# Nanobody edits against a Streptomyces SsgA family regulator

The site on this SsgA family sporulation and cell division regulator poses a mixed chemical problem. Its strands display greasy side chains beside a glutamate, while the flanking loops offer mostly small residues and backbone, so a binder must both cover nonpolar surface and satisfy polar groups. Nothing was measured in a laboratory: every structure and every effect described here was computed.

Target sequence: MRRKVRTVILTAQDPVAVESILEYSRHDPLVVTFVLCLPGSGNDRRWALARDLLAEGLRSAAGLSDVQVCSVAPEQVLIELSNRSGYVALALHSADVRAFLDQCDLMVPDGREIVRQSLDDFLATLLP

Starting nanobody: EVQLVESGGGLVQAGGSLRLSCVASGISFFRGMKAWYRQPPGNERDWVATIVFNYEAYADSVKGRFTVSRDNAKNTLYLQMNSLEPEDTATYYCWDPRVHIWGQGTLVTVSS

Predicted complex (target, then binder):
């Protein structure tokens, strides 16, 4: 599943409006892919993020060192991407992210069940 | 371990101005989104303003009266509050998504 979303790239320069893509597959049910088409680049930039990270960030703030998701206004969500090479902030409409997550929930309800199954398998490998 | 410490609050008459400061510590450099929140007495914490690079956003209730800014060299976030109203009375907090703990905040009391 793919959803086009209007995105504003925030940098030290003027903001740039682009179209991004949120992707989700039942074959990788815990992960969402963000696809960013940068002007002047021949290749799309792809970022994998946890589905739950995006959902929690929509409500308040959530994140790991390289990826943070937070609500900055009732209608706006920021995705912050950083590493040693740089930092980019992406502003999206909260409604678009919520609609995308609702579709993910229809495809694979409660992604936590899959995680619990993996934990049982993992524990079985540790027990003699 | 990042720590944000707010200051600059106080008692002010309606129509007055205050400048709040938030100093970051435990960070080698200061990057990313920063925000101001406020908690009126007996109410939930409300978003006030956000800054990231040159992008600034404000709650409708403060737009045109409050200005967020930052000094990267001093790891300091500012909130300039003008034309203060009694409804602006609250404890003000700065926020960074990398800081998972709220500080004590700084109290602003606006008298009528």
């Amino acid at each position: 599943m793919r959803r086009k979303v209007r995105t504003v790239i925030l940098t030290a320069q003027d903001p740039v409006a682009v179209e991004s893509i949120l992707e989700y597959s039942r074959h990788d049910p815990l992960v969402v892919t963000f696809v960013l088409c940068l002007p002047g680049s021949g290749n799309d930039r792809r970022w994998a993020l946890a589905r739950d990270l995006l959902a929690e960030g929509l409500r308040s703030a959530a994140g790991l060192s390289d990826v943070q998701v937070c609500s900055v206004a009732p209608e706006q969500v920021l995705i912050e991407l950083s590493n040693r090479s740089g930092y980019v902030a992406l502003a999206l409409h909260s409604a678009d992210v919520r609609a995308f997550l609702d579709q993910c929930d229809l495809m694979v309800p409660d992604g936590r069940e899959i995680v619990r199954q993996s934990l049982d398998d993992f524990l079985a490998t540790l027990l003699p | 371990e990042v720590q944000l410490v707010e200051s600059g609050g106080g008692l002010v008459q309606a129509g007055g101005s205050l400048r709040l400061s938030c100093v970051a510590s435990g960070i080698s450099f200061f990057r990313g989104m920063k925000a101001w929140y406020r908690q009126p007495p007996g109410n939930e914490r409300d978003w006030v303003a956000t800054i990231v690079f040159n992008y600034e956003a404000y709650a409708d209730s403060v737009k045109g009266r409050f200005t967020v800014s930052r000094d990267n060299a001093k790891n300091t976030l500012y909130l300039q509050m003008n034309s203060l109203e009694p409804e602006d009375t609250a404890t003000y907090y700065c926020w960074d998504p990398r800081v998972h703990i709220w500080g004590q905040g700084t109290l602003v009391t606006v008298s009528s």

Numbering is sequential along each chain, not by an antibody scheme. Each round edited the best binder so far, called the reference.

## Round 1

The binder received serine in place of Gly32 (CDR1), and alanine in place of Asn54 and phenylalanine in place of Tyr55 (CDR2). Gly32 had grazed the target's Glu80 and Tyr87, Asn54 had hydrogen-bonded to its Ala12 backbone, and Tyr55 had contacted Leu10 and bonded to Gln76.

Computed binding went down, and the reference stayed. No reliable pose emerged, though removing hydrogen-bonding groups may have contributed.

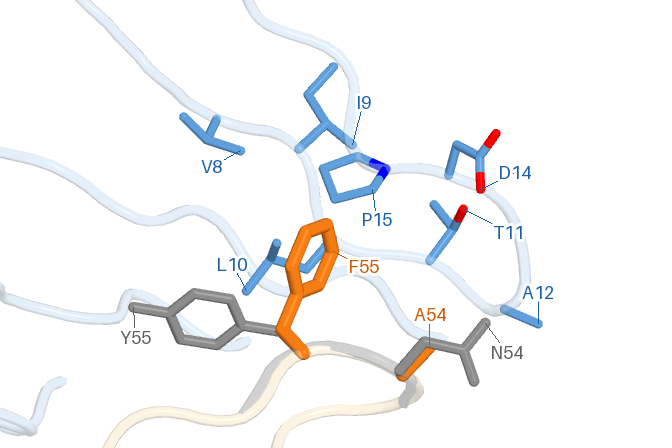
Binder Phe55 and Ala54 laid onto the earlier pose near target Leu10 and Ala12, with old side chains gray, new ones orange and target residues blue. Here and below, any dashes link polar atoms that lie close in one sampled model; the text follows the consensus of the predictions, so the two can differ.

## Round 2

Tyrosine went in place of Ala57 (CDR2) and arginine in place of His100 (CDR3), neither of which had steadily touched the target.

The pair was expected to enhance affinity and became the reference. Tyr57 covered the target's Val72, and Arg100 hydrogen-bonded to its Gly63 backbone; longer side chains probably reached unused surface. Binder Tyr55 also gave up target Gln76 and gained Pro15.

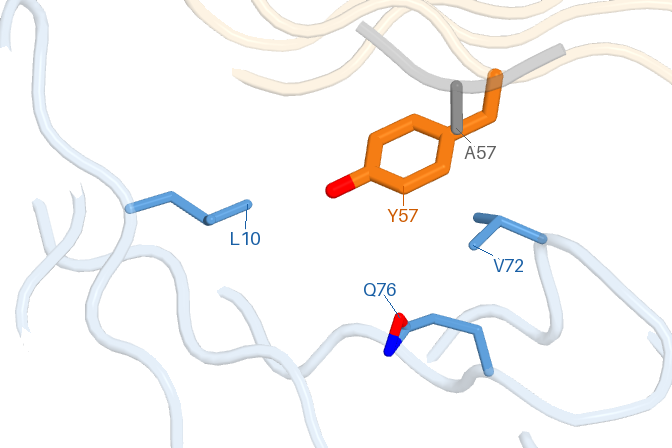
Tyrosine in place of binder Ala57, with target Leu10, Val72 and Gln76.

## Round 3

The edits were aspartate in place of Gly32, phenylalanine in place of Tyr55 and histidine in place of Arg98 (CDR3). Gly32 had skirted the target's Glu80 and Tyr87. Tyr55 had lain against its Leu10, Thr11 and Pro15, bonding to the Thr11 and Gln13 backbone, and Arg98 had touched Gln68 and formed a salt bridge with Glu80.

This variant was predicted to bind far worse and was dropped. Its pose was uncertain, but adding an acid near the target's Glu80 while removing that residue's positive partner was plausibly unfavorable.

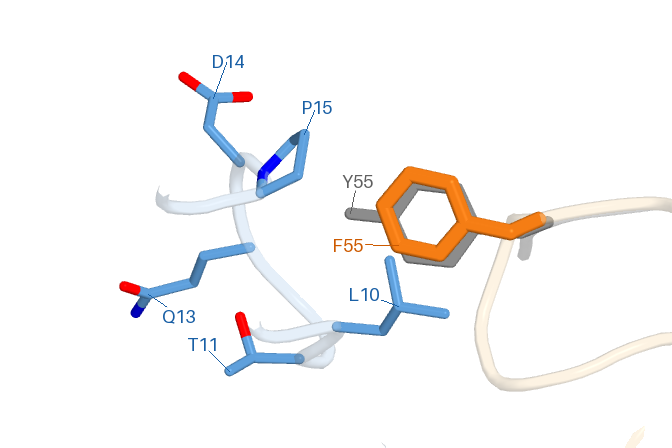
Phenylalanine in place of binder Tyr55, with target Leu10, Thr11, Gln13 and Pro15.

## Round 4

Leucine in place of Thr50 (CDR2) accompanied valine in place of Trp95 and tryptophan in place of Pro97 (CDR3). On the target, Thr50 had touched Val72, Trp95 had brushed Ala61, and Pro97 had met Gln68 and Cys70.

Computed binding held steady, as did the reference. Leu50 contacted the target's Cys70, Val95 made no lasting contact, and Trp97 reached Ala61 and Gln68, bonding to the latter through backbone. Gains and losses may have cancelled.

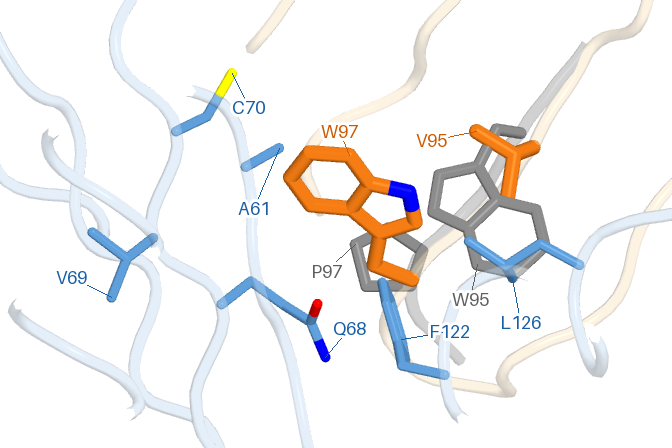
Binder Trp97 and Val95 with target Ala61, Gln68 and Cys70, the old binder laid onto the new pose.

## Round 5

Threonine was put in place of Arg31 (CDR1), which had rested on the target's Gly86 and Tyr87, and asparagine in place of Phe53 (CDR2), which had covered its Leu10, Thr11, Ala12 and Tyr87.

The edits were expected to reduce affinity and were discarded. Thr31 hardly reached the target's Tyr87, and Asn53 offered only a hydrogen bond to its Leu10 backbone, probably poor compensation for lost nonpolar packing.

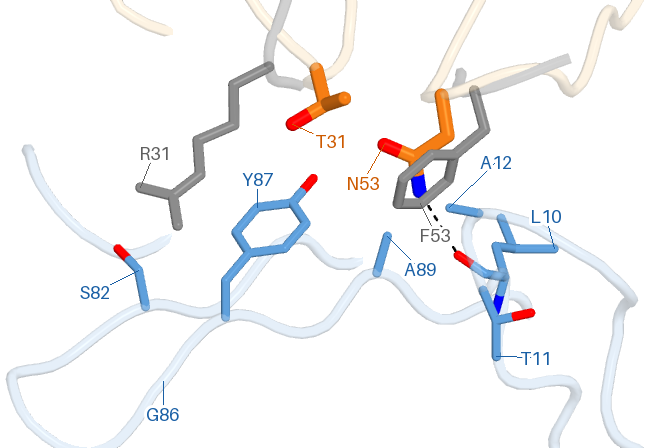
Binder Asn53 and Thr31, with target Leu10, Thr11, Ala12 and Tyr87.

## Round 6

The binder took proline in place of Met33 (CDR1) and isoleucine in place of Phe53. Met33 had contacted the target's Cys70 and Glu80, with a backbone hydrogen bond to the latter; Phe53 had spanned its Leu10 to Ala12 and Tyr87.

Computed binding went up, and both edits were kept. Pro33 settled on the target's Val72 and Leu78, while Ile53 retained Leu10 to Ala12. Compact hydrophobic side chains apparently suited these surfaces, and proline may have stiffened CDR1.

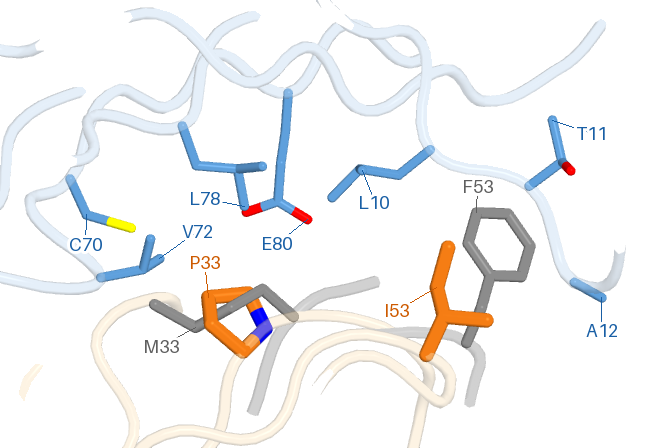
Binder Pro33 and Ile53, with target Leu10, Ala12, Val72 and Leu78.

## Round 7

Isoleucine stood in place of Tyr57, valine in place of Pro97 and asparagine in place of Arg100. Tyr57 had covered the target's Val72, Ala73 and Gln76, Pro97 had touched its Cys70, and Arg100 had engaged Ala62 and the Gly63 backbone.

The design was predicted to bind worse and was set aside. Val97 kept the target's Cys70, but Ile57 lost Val72, Asn100 disengaged, and binder Tyr55 lost its hydrogen bonds. Shorter reach at 57 and 100 was a likely cause.

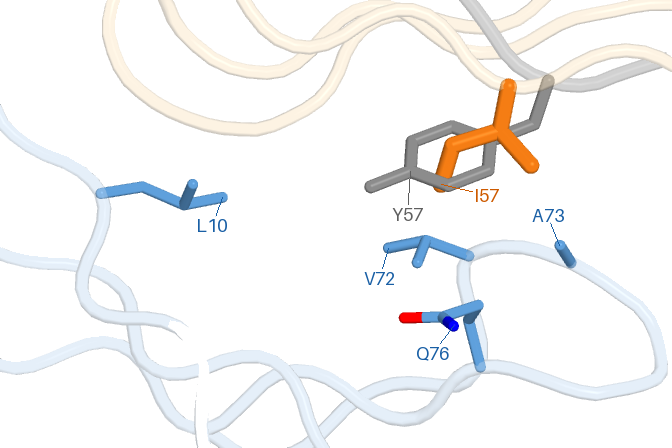
Isoleucine in place of binder Tyr57, with target Val72, Ala73 and Gln76.

## Round 8

This round combined histidine in place of Tyr55, phenylalanine in place of Pro97 and isoleucine in place of Arg100. Tyr55 had bonded to the target's Thr11 and Gln13 backbone, Pro97 had met its Cys70, and Arg100 had held Ala62 and Gly63.

Computed binding went down, so none was retained. His55 touched the target's Leu10 and Pro15 without hydrogen bonds, Phe97 still met Cys70, and Ile100 lost contact. Releasing both target loops together may have been costly.

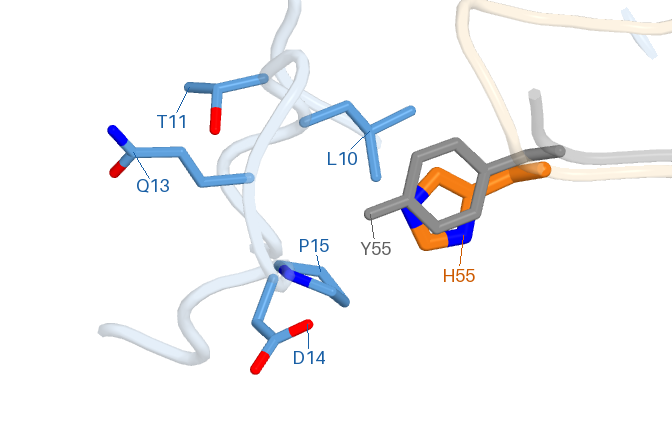
Histidine in place of binder Tyr55, with target Leu10, Thr11, Gln13 and Pro15.

## Round 9

CDR2 received threonine in place of Ile53 and methionine in place of Tyr55. Together the old residues had covered the target's Leu10 to Ala12 and Pro15, with Tyr55 bonding to backbone.

The pair was expected to reduce affinity sharply and was abandoned. Thr53 touched only the target's Thr11, while Met55 kept Leu10 and Pro15 but no hydrogen bonds. As in round 5, a smaller polar residue at 53 seemed to leave nonpolar surface uncovered.

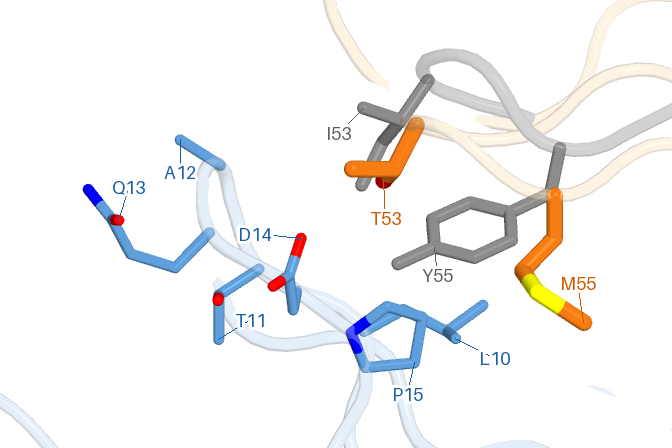
Binder Met55 and Thr53, with target Leu10, Thr11, Ala12 and Pro15.

## Round 10

Arginine went in place of Gly32, tyrosine in place of Pro97 and asparagine in place of Val99 (CDR3). Gly32 had scarcely met the target's Glu80 and Tyr87, Pro97 had touched its Cys70, and Val99 had lacked a steady partner.

Predicted to bind better, this design became the reference. Arg32 formed a salt bridge with the target's Glu80 and leaned on Tyr87, Tyr97 covered Cys70 and Val72, and Asn99 remained unengaged. Binder Arg98 also bonded to the target's Ser65 backbone. Charge pairing and broader packing could both have helped.

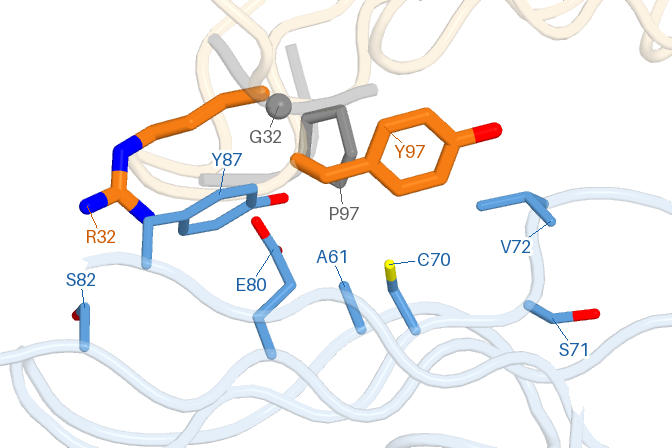
Binder Tyr97 and Arg32, with target Cys70, Val72, Glu80 and Tyr87.

## Round 11

The edits were serine in place of Tyr57, tryptophan in place of Tyr97 and asparagine in place of Arg100. Both tyrosines had packed around the target's Val72, while Arg100 had engaged its Ala61 to Gly63.

Computed binding went down steeply, and the reference stood. No dependable pose was found, leaving the cause open, although positions 57 and 100 had again been shortened together.

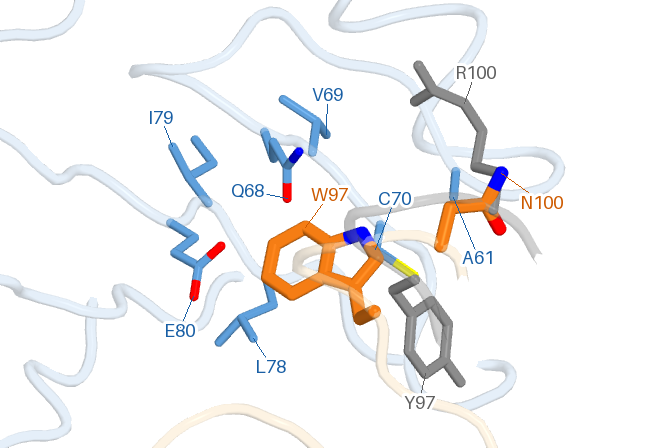
Binder Trp97 and Asn100, with target Ala61, Gln68, Cys70 and Leu78.

## Round 12

The binder carried asparagine in place of Arg31, glycine in place of Arg32 and threonine in place of Tyr55. Both arginines had touched the target's Tyr87, Arg32 had paired with its Glu80, and Tyr55 had packed and bonded along the Leu10 loop.

Predicted affinity was essentially unchanged, and the reference remained. Asn31 kept the target's Tyr87, Gly32 largely withdrew, and Thr55 touched only Leu10. Binder Arg98 took over the salt bridge to Glu80, perhaps compensating.

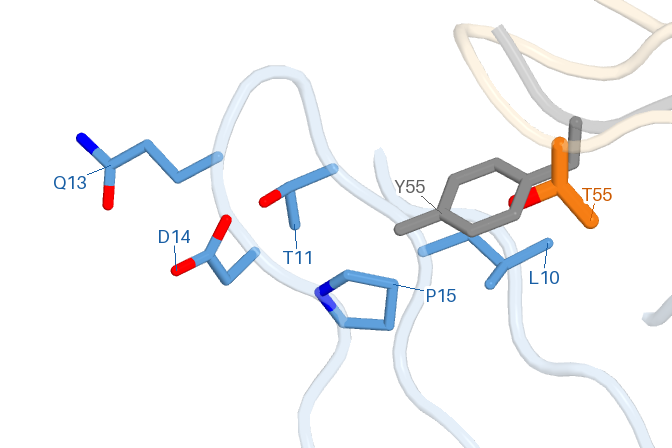
Threonine in place of binder Tyr55, with target Leu10, Thr11, Gln13 and Pro15.

## Round 13

Asparagine in place of Arg31 and threonine in place of Tyr55 returned without the edit at 32, disturbing the same contacts with the target's Tyr87 and Leu10 loop.

Computed binding again stayed level, and neither was adopted. Asn31 only grazed the target's Tyr87 and Thr55 kept Leu10, while binder Ile53 and Asn54 gained packing on Tyr87 and Ala12. Comparison with round 12 suggested that Arg32 was dispensable in this background.

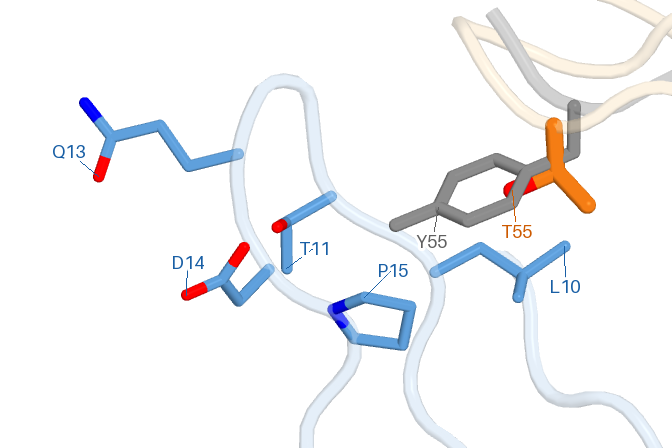
Threonine in place of binder Tyr55, beside target Leu10 to Pro15.

## Round 14

Glycine was tried in place of Arg31, which had rested on the target's Tyr87, and tryptophan in place of Tyr97, which had covered its Cys70 and Val72.

The variant was predicted to bind worse and was not kept. Gly31 nearly lost the target's Tyr87. Trp97 spread onto Ala61 and Ser71 as well, but binder Tyr57 left Val72. Crowding or a looser CDR1 could have been responsible.

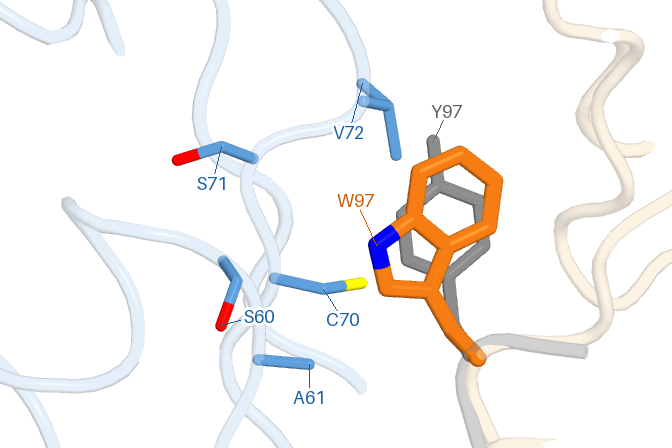
Tryptophan in place of binder Tyr97, with target Ala61, Cys70, Ser71 and Val72.

## Round 15

Threonine in place of Tyr55 was paired with lysine in place of Arg100. The old residues had hydrogen-bonded to target backbone, Tyr55 at Thr11 and Gln13 and Arg100 at Gly63.

Expected affinity was about the same, leaving the reference in place. Thr55 held the target's Leu10, and Lys100 bonded to its Ala61 backbone, suggesting that either long basic side chain could reach this loop.

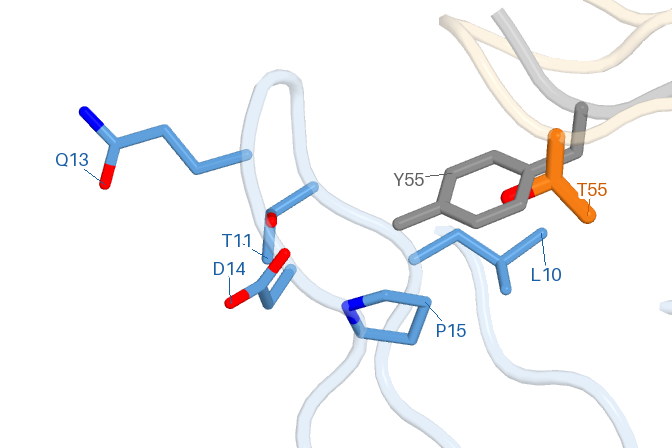
Threonine in place of binder Tyr55, near target Leu10, Gln13 and Pro15.

## Round 16

Lysine went in place of Arg32, valine in place of Ile53 and isoleucine in place of Tyr57. On the target, Arg32 had engaged Glu80 and Tyr87, Ile53 had covered Leu10 to Ala12, and Tyr57 had lain over Val72, Ala73 and Gln76.

These edits were expected to reduce affinity greatly and were dropped. Lys32 lost the salt bridge, Val53 kept only the target's Thr11, and Ile57 hardly touched its patch. Thinner packing at both CDR2 positions probably contributed.

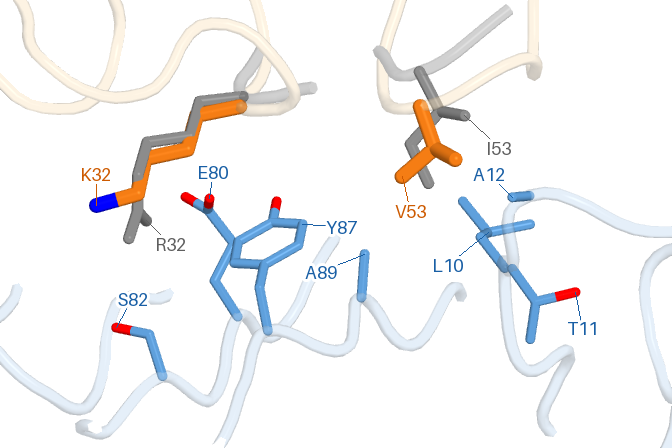
Binder Val53 and Lys32, with target Leu10, Thr11, Glu80 and Tyr87.

## What the target asks of a binder

The best design came from round 10, accumulating the edits of rounds 2, 6 and 10. It was predicted to bind far better than the start, with a moderately confident interface.

Final nanobody: EVQLVESGGGLVQAGGSLRLSCVASGISFFRRPKAWYRQPPGNERDWVATIVINYEYYADSVKGRFTVSRDNAKNTLYLQMNSLEPEDTATYYCWDYRNRIWGQGTLVTVSS

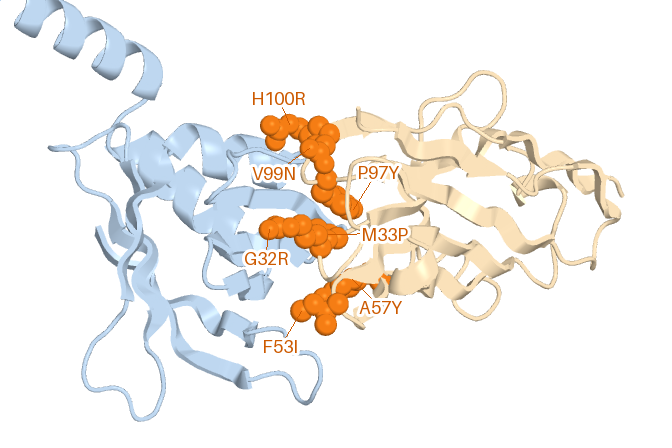
The final complex, with target pale blue, binder pale orange and side chains differing from the start as orange spheres.

Because edits came in groups, individual preferences remained inferences. The predictions favored nonpolar cover of the target's Cys70, Val72 and Leu78 by binder Tyr57, Tyr97 and Pro33, alongside framework Trp47. They also favored a sizeable hydrophobe at binder position 53 against target Leu10 to Ala12, arginine or lysine at 100 for the Ala61 to Gly63 loop, and an arginine at 32 or 98 facing Glu80. Position 55 accepted threonine as well as tyrosine, so its backbone hydrogen bonds appeared optional.

The predictions argued against small or polar residues at 53, shortening 57 or 100, and, more tentatively, an acid at 32. Tryptophan at 97 touched more of the target but never appeared in a design with better computed binding.